Minibinder design against bacterial phosphoglycerate mutase

This site on a bacterial phosphoglycerate mutase (2,3-diphosphoglycerate-dependent) posed a problem of mixed chemistry. Its helices, strands and loops set aromatic and aliphatic side chains among charged ones, so a partner had to cover greasy surface without stranding polar groups. Every structure and binding effect described here was computed, and none was measured.

Target sequence: MGKKLSLYFVRHGQTYLNKNLRMQGWADTPLTPEGIEIVKESGRGLAETEFVAAYSSDLHRTIATAGHLLKENKHAFGLTLEPLSEFRETFFGSYEGEKGDVAWNEIAHHMGYANQEELFQKADVRETMNGTKAADPTGDAEDFMTFWTRVEQGFLHVINRHRETGGNVLIVAHGNTIRNIVHELEPSMDEAVILDNASVTVLAYENGLFKLERLNDTSHFKKA

Starting 64-residue binder: MSEDAKIALEAIRKRKGLPKAAREQLRRIYIDYLKGLYRKGEISREELEEFLRRAEEIDEEFSR

The predicted pose of the binder on its target:
């Protein structure tokens, strides 16, 4: 049997910017108390999963989420979390912290769409990122190539480190980051999927091939 | 050659050591993106063809 590497992507818990429906890329707020409890439920459901390594982005919401997950895990003693800036969410530039409805309708109008509904129906994720950068008055937002090339560097870092030995690797990251990794490697995936906070998405690497095995899974959540 | 194409080629070069199937799967991401730019008229056919040729050359170098 070839050695199977299973990447367990977990979206961070609910934050105050999530709760208030505001744009959250590099902007960062604490997990809500409700968000912490849901992360613990996810962690209890993963308690028996043996991880050989643990990664996150370097944003506090993913580091805090990883801490809660590993605290619930029966096999995590001795694991050190490695934060990677490569796994950050996309940067929304001047839109960071704005109300989502306001920001997305401004971006849609700049791209020539009537509203955010039309934008999300007609533009793919790559076009949406490029359009966000073009609409951003400061130009600081990430376009697709900037976003993807850094995310790929983090992804390759993990793959190269673990592909020979296999096992389960925990990666706590962000909704767009996880969704884009999966969609770019599994194009049949529905781009419109919105990952639930603390959900598990599993991407397997075996025999040189990536395969999506679980998507936006919350079936493992376990109450105290 | 466009800046996006140059960035893509640099990223493709960083895949040394991966099996061929994994390199091809990851290369497809950039190829599909640049084909999209061509369809929108953002890069020329000549630019796309040069990118495709250079991406193939990089993969051949990994086979040596």

Residues numbered up to 64 belong to the binder, and those above 100 to the target. Each round was built on the running best and compared with it.

Round 1. The swaps A8->R and R15->W, both in helix 1, gave a large predicted loss and were dropped. A8 had grazed target M145, and R15 had formed a salt bridge with E152. The variant could not be placed reliably, so its contacts were unknown. Crowding at position 8 or removal of the charge pair might have been responsible.

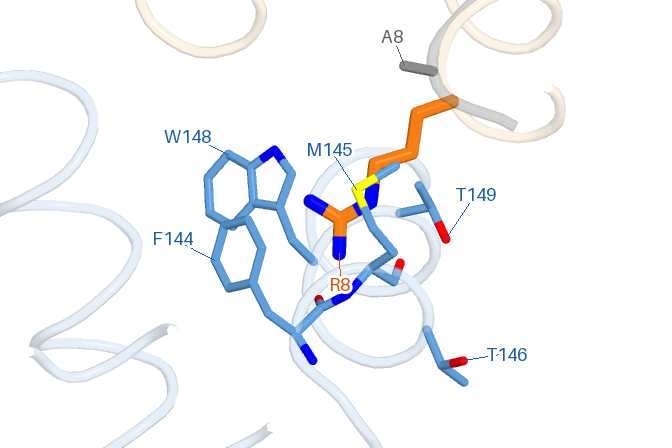
A8->R near target M145 and T149, with the variant laid onto the earlier pose (old side chain gray, new one orange, target residues blue). In every panel, a dashed line is a polar contact in that particular model; some don't hold up in repeat predictions, and the text doesn't count them.

Round 2. A21->E with F62->N was computed to be favorable and became the running best. Position 21, in helix 2, rested on target L209 before and after, while position 62, in helix 3, made no lasting contact in either form. Elsewhere, L26 gained packing on F210, and D4 no longer sat close to the like charge of D143. The contacts did not show which swap helped.

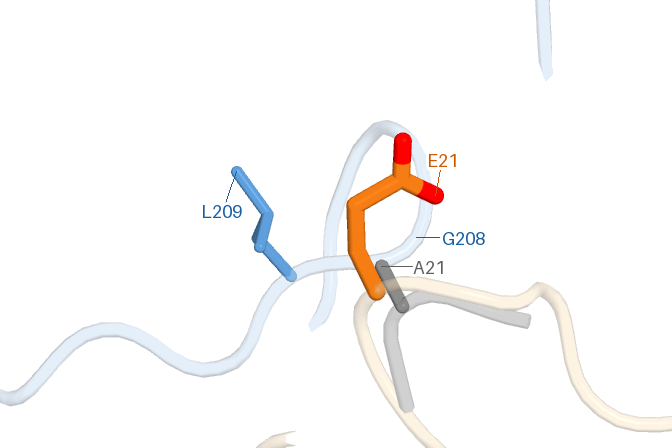
A21->E beside target G208 and L209.

Round 3. With A11->I alone, predicted affinity decreased sharply, and alanine stayed. This helix 1 residue had only brushed target E152, whereas isoleucine pressed against T149, E152 and Q153. I7 shifted from M145 to T149, and L26 lost F210. A branched hydrocarbon probably fitted this polar patch poorly and displaced its neighbors.

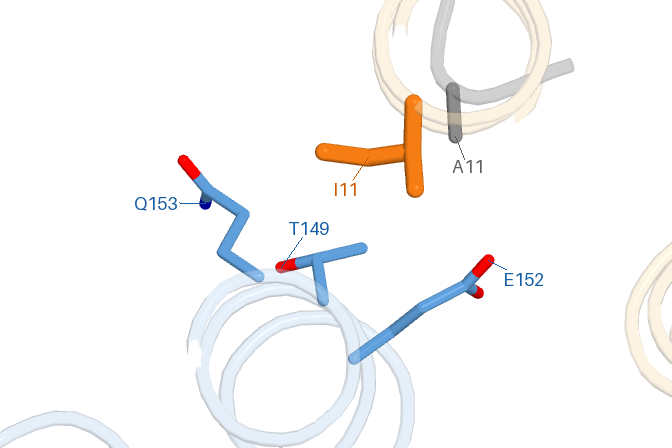
A11->I against target T149, E152 and Q153.

Round 4. D4->Y with Y33->Q was far inferior by the score and was discarded. In helix 1, Y4 kept the contact with target M145 and added packing and a hydrogen bond to D143. In helix 2, Y33 had lain against R126, F144 and M145 while hydrogen-bonding to N130, but glutamine retained only M145. Y30 also lost its hydrogen bond to W148. Removing the ring that spanned this patch was a plausible cause, though the swaps came together.

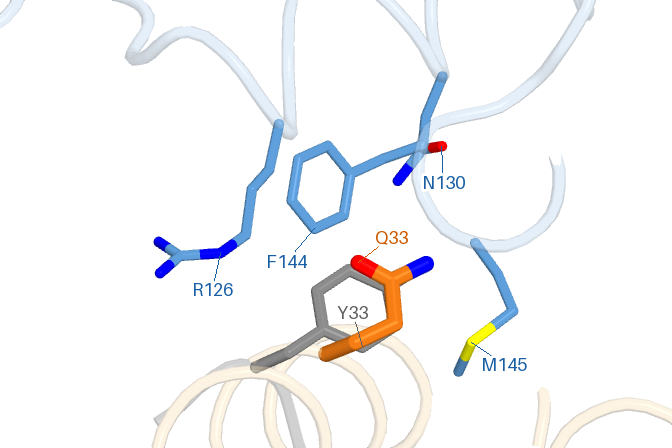
Y33->Q among target R126, N130, F144 and M145.

Round 5. The helix 2 swaps A22->R and Q25->E underperformed badly in silico and were not kept. A22 had shared a backbone hydrogen bond with target G208, and Q25 had lain on F210 and hydrogen-bonded to its backbone. No dependable pose emerged for the variant. Arginine may have been too bulky, and glutamate lacks the amide with which glutamine can donate a hydrogen bond.

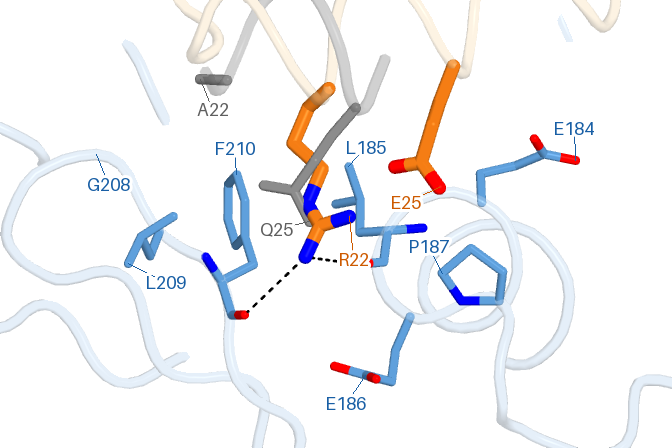
A22->R and Q25->E near target L185, G208 and F210.

Round 6. E21->K with I29->W was computed to be unfavorable, leaving the running best unchanged. Lysine still touched target L209. In helix 2, I29 had packed on W148 and E184, and tryptophan extended this to R126, F144 and H183, while K40 lost its packing on E127. The broader contact did not rescue the pair, and either the extra bulk or the charge reversal could have been costly.

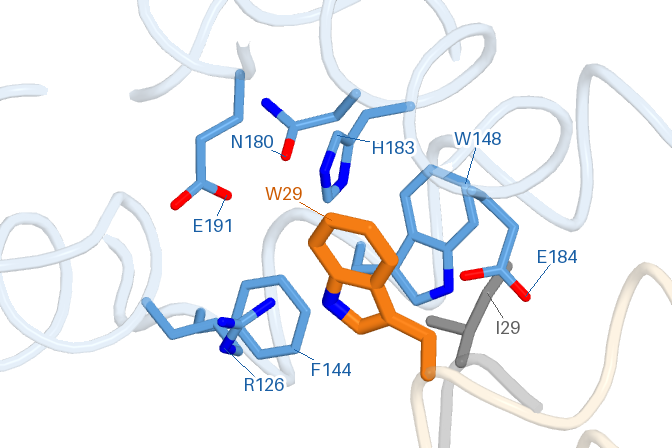
I29->W among target R126, F144, W148, H183 and E184.

Round 7. D4->Y on its own produced a predicted loss and was set aside. Tyrosine kept the packing on target M145 and added a hydrogen bond to D143, so the contacts did not explain the result. Because the loss was milder than in round 4, Y33->Q had probably done additional harm there.

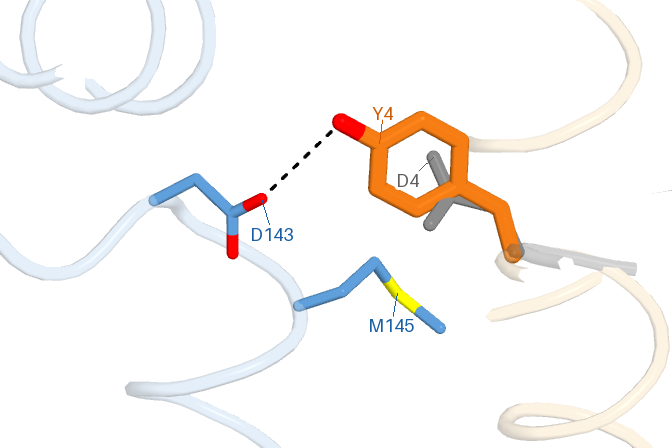
D4->Y beside target D143 and M145.

Round 8. Predicted affinity decreased steeply with E21->N and Q25->W, and neither was retained. Position 21 moved from target L209 to G208. W25 lay on L185 and F210 but lacked glutamine's hydrogen bond to the F210 backbone. The A22 bond to G208 also vanished, as did packing of L18 on R163 and L26 on F210. As in round 5, the result suggested that this stretch depended on a close fit to the target backbone.

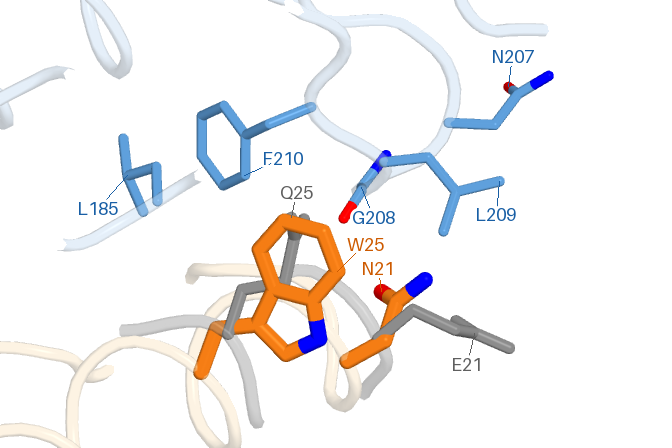
Q25->W and E21->N near target L185, G208, L209 and F210.

Round 9. Together, I7->K, G17->W and P19->S outperformed the running best in silico and replaced it. In helix 1, K7 kept isoleucine's packing on target M145 and added a hydrogen bond to T146, a role suited to a long chain with a polar tip. In the loop, W17 exchanged glycine's backbone bond to R163 for packing on L156, I159, N160 and R163. S19 hydrogen-bonded to the backbone of G208, where proline had only packed. L18 and L26 also reached L156. No single swap could be credited.

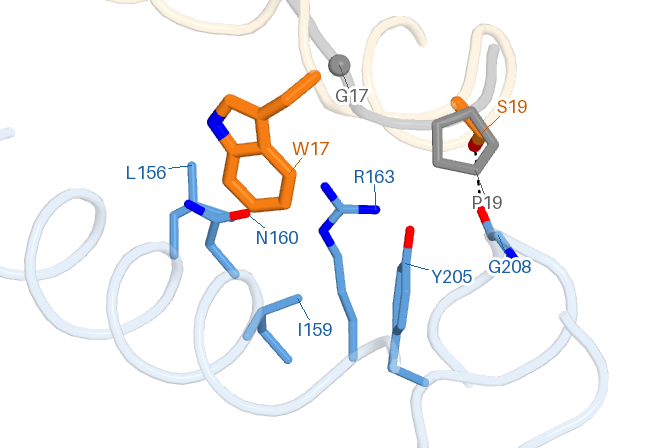
G17->W and P19->S near target L156, I159, N160, R163 and G208.

Round 10. D4->T with A22->L was inferior by the score and was not carried forward. Threonine stayed on target M145 and removed the like-charge pairing with D143. Leucine packed on Y205 and F210, which alanine had only skimmed, but Q25 lost its packing on F210. The larger residue may have crowded its neighbor.

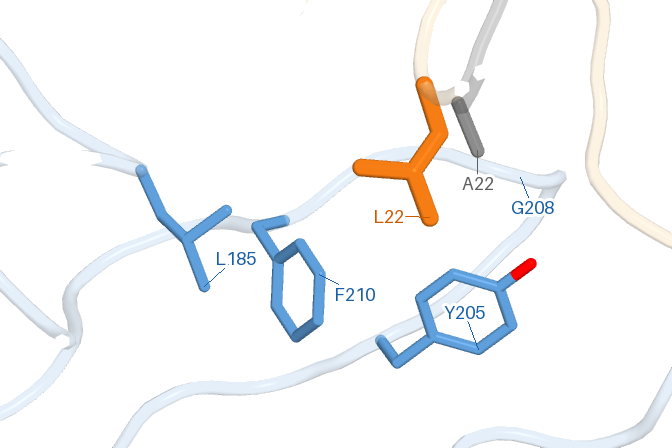
A22->L beside target Y205, G208 and F210.

Round 11. The combination of K7->A, E21->D and K40->R brought a predicted loss and was dropped. Alanine scarcely reached target M145 and could not hydrogen-bond to T146. D21 still met L209, and R40, in helix 2, preserved lysine's packing and salt bridge with E127. Shortening position 7 was therefore the most visible cost, although it was not isolated.

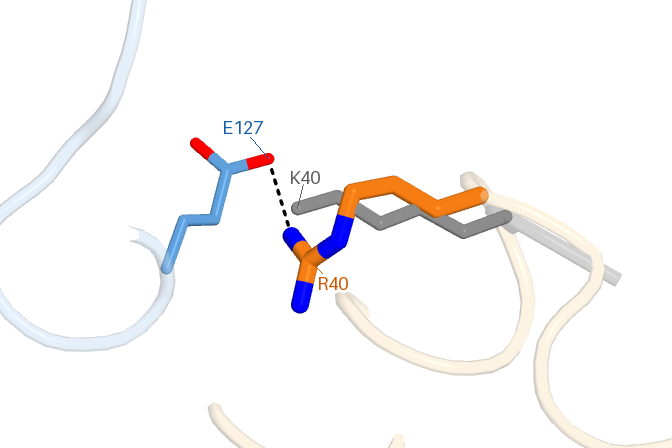
K40->R beside target E127.

Round 12. W17->L with D32->Y underperformed in silico, so the running best stood. Of tryptophan's packing partners, leucine kept only target N160, though the backbone bond to R163 returned. Y32, in helix 2, settled on R126, which aspartate had hardly reached. R15 and L26 both lost L156. Reduced cover of that hydrophobic residue might have mattered, as might the removal of an acid near R126.

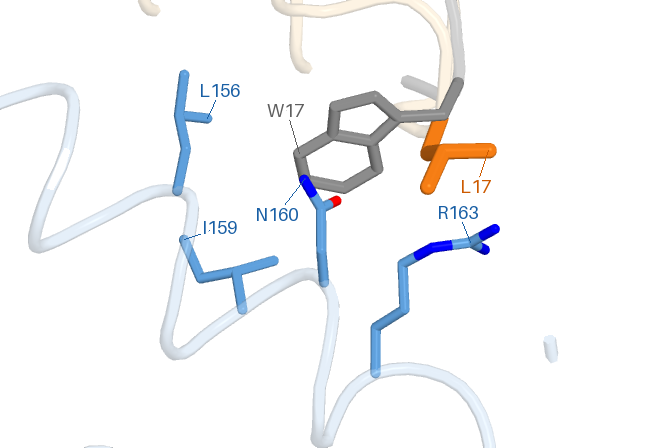
W17->L near target L156, I159, N160 and R163.

Round 13. Predicted affinity increased with the single swap K14->F, which joined the running best. Lysine, in helix 1, had made glancing contact with target Q153, and phenylalanine had no persistent partner. Packing of R15 on L156 and Q25 on F210 was lost. The contacts left this gain unexplained.

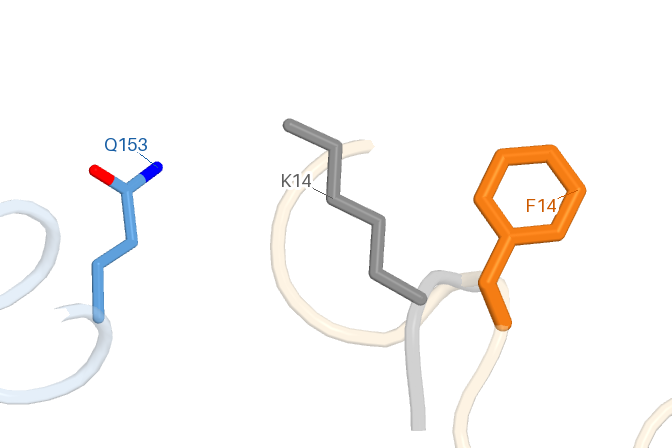
K14->F near target Q153.

Round 14. W17->G, E21->A and L37->A were computed to be unfavorable as a set and were discarded. Glycine gave up the ring's packing on target L156, I159, N160 and R163 and restored the backbone bond to R163. A21 still touched L209, and position 37, in helix 2, had no regular target partner either way. A22 and Q25 gained F210, while L26 lost L156. The cost could not be assigned to any one swap.

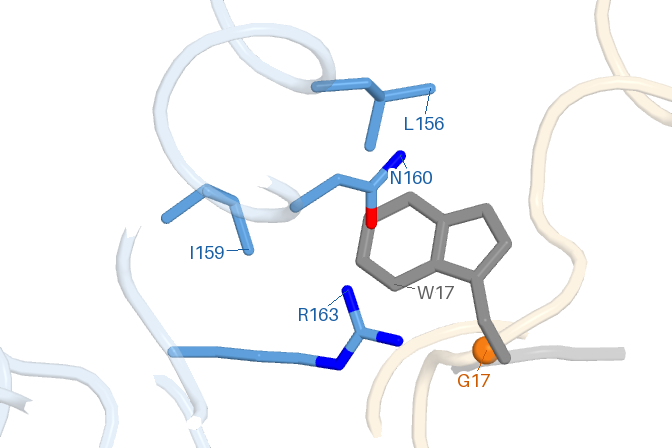
W17->G near target L156, I159, N160 and R163.

Round 15. R15->H with W17->G yielded a predicted gain and became the running best. Histidine replaced the salt bridge to target E152 with a hydrogen bond and packing, both of which its compact polar ring can supply. G17 again traded packing for the backbone bond to R163. F14 now lay on Q153, L18 on R163 and A22 on F210, while Q25 lost L185 and L26 lost L156. Since W17->G had also appeared in round 14, its effect seemed to depend on the accompanying swaps, and tryptophan was evidently dispensable here.

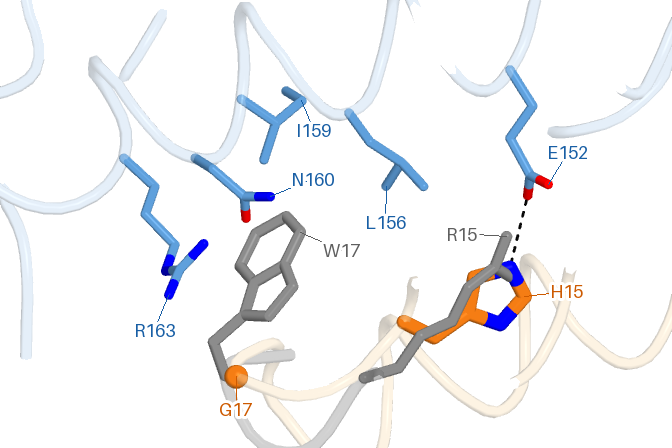
W17->G and R15->H near target E152, L156, I159, N160 and R163.

The round 15 design was the best overall, far superior to the start by the score and with a confidently modelled interface. It carried I7->K, K14->F, R15->H, P19->S, A21->E and F62->N.

Final sequence: MSEDAKKALEAIRFHKGLSKEAREQLRRIYIDYLKGLYRKGEISREELEEFLRRAEEIDEENSR

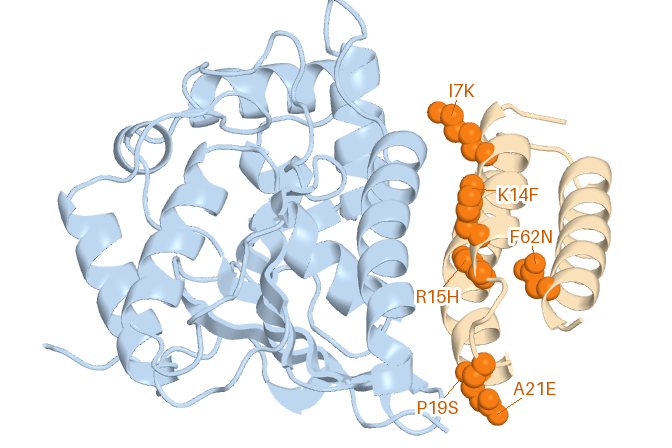
The final complex, with the target pale blue, the binder pale orange and side chains that differ from the start as orange spheres.

For this target, the predictions favored a helix 2 whose aromatic residues offered both packing and hydrogen bonds. Y33 covered R126, F144 and M145 and bonded to N130. Y30, never swapped, covered M145, W148, T149 and E152 and bonded to W148 and E152. Aliphatic L26 and I29 met L185 and W148, respectively, and a positive residue at 40 paired with E127. Along target G208 to F210, the favored set was serine at 19, glutamate at 21, a small residue at 22 and an amide at 25. Toward helix 1, the best model had lysine at 7 for M145 and T146, phenylalanine at 14 near Q153, histidine at 15 for E152, and a loop backbone bond from 17 to R163. Most of these preferences came from combined swaps and remained tentative.

The clearest things to avoid were isoleucine at 11 and tyrosine at 4, each a predicted loss alone. Designs that enlarged positions 8, 22, 25 or 29, or removed the ring at 33, also fared worse. Added contact by itself was a poor guide to predicted affinity.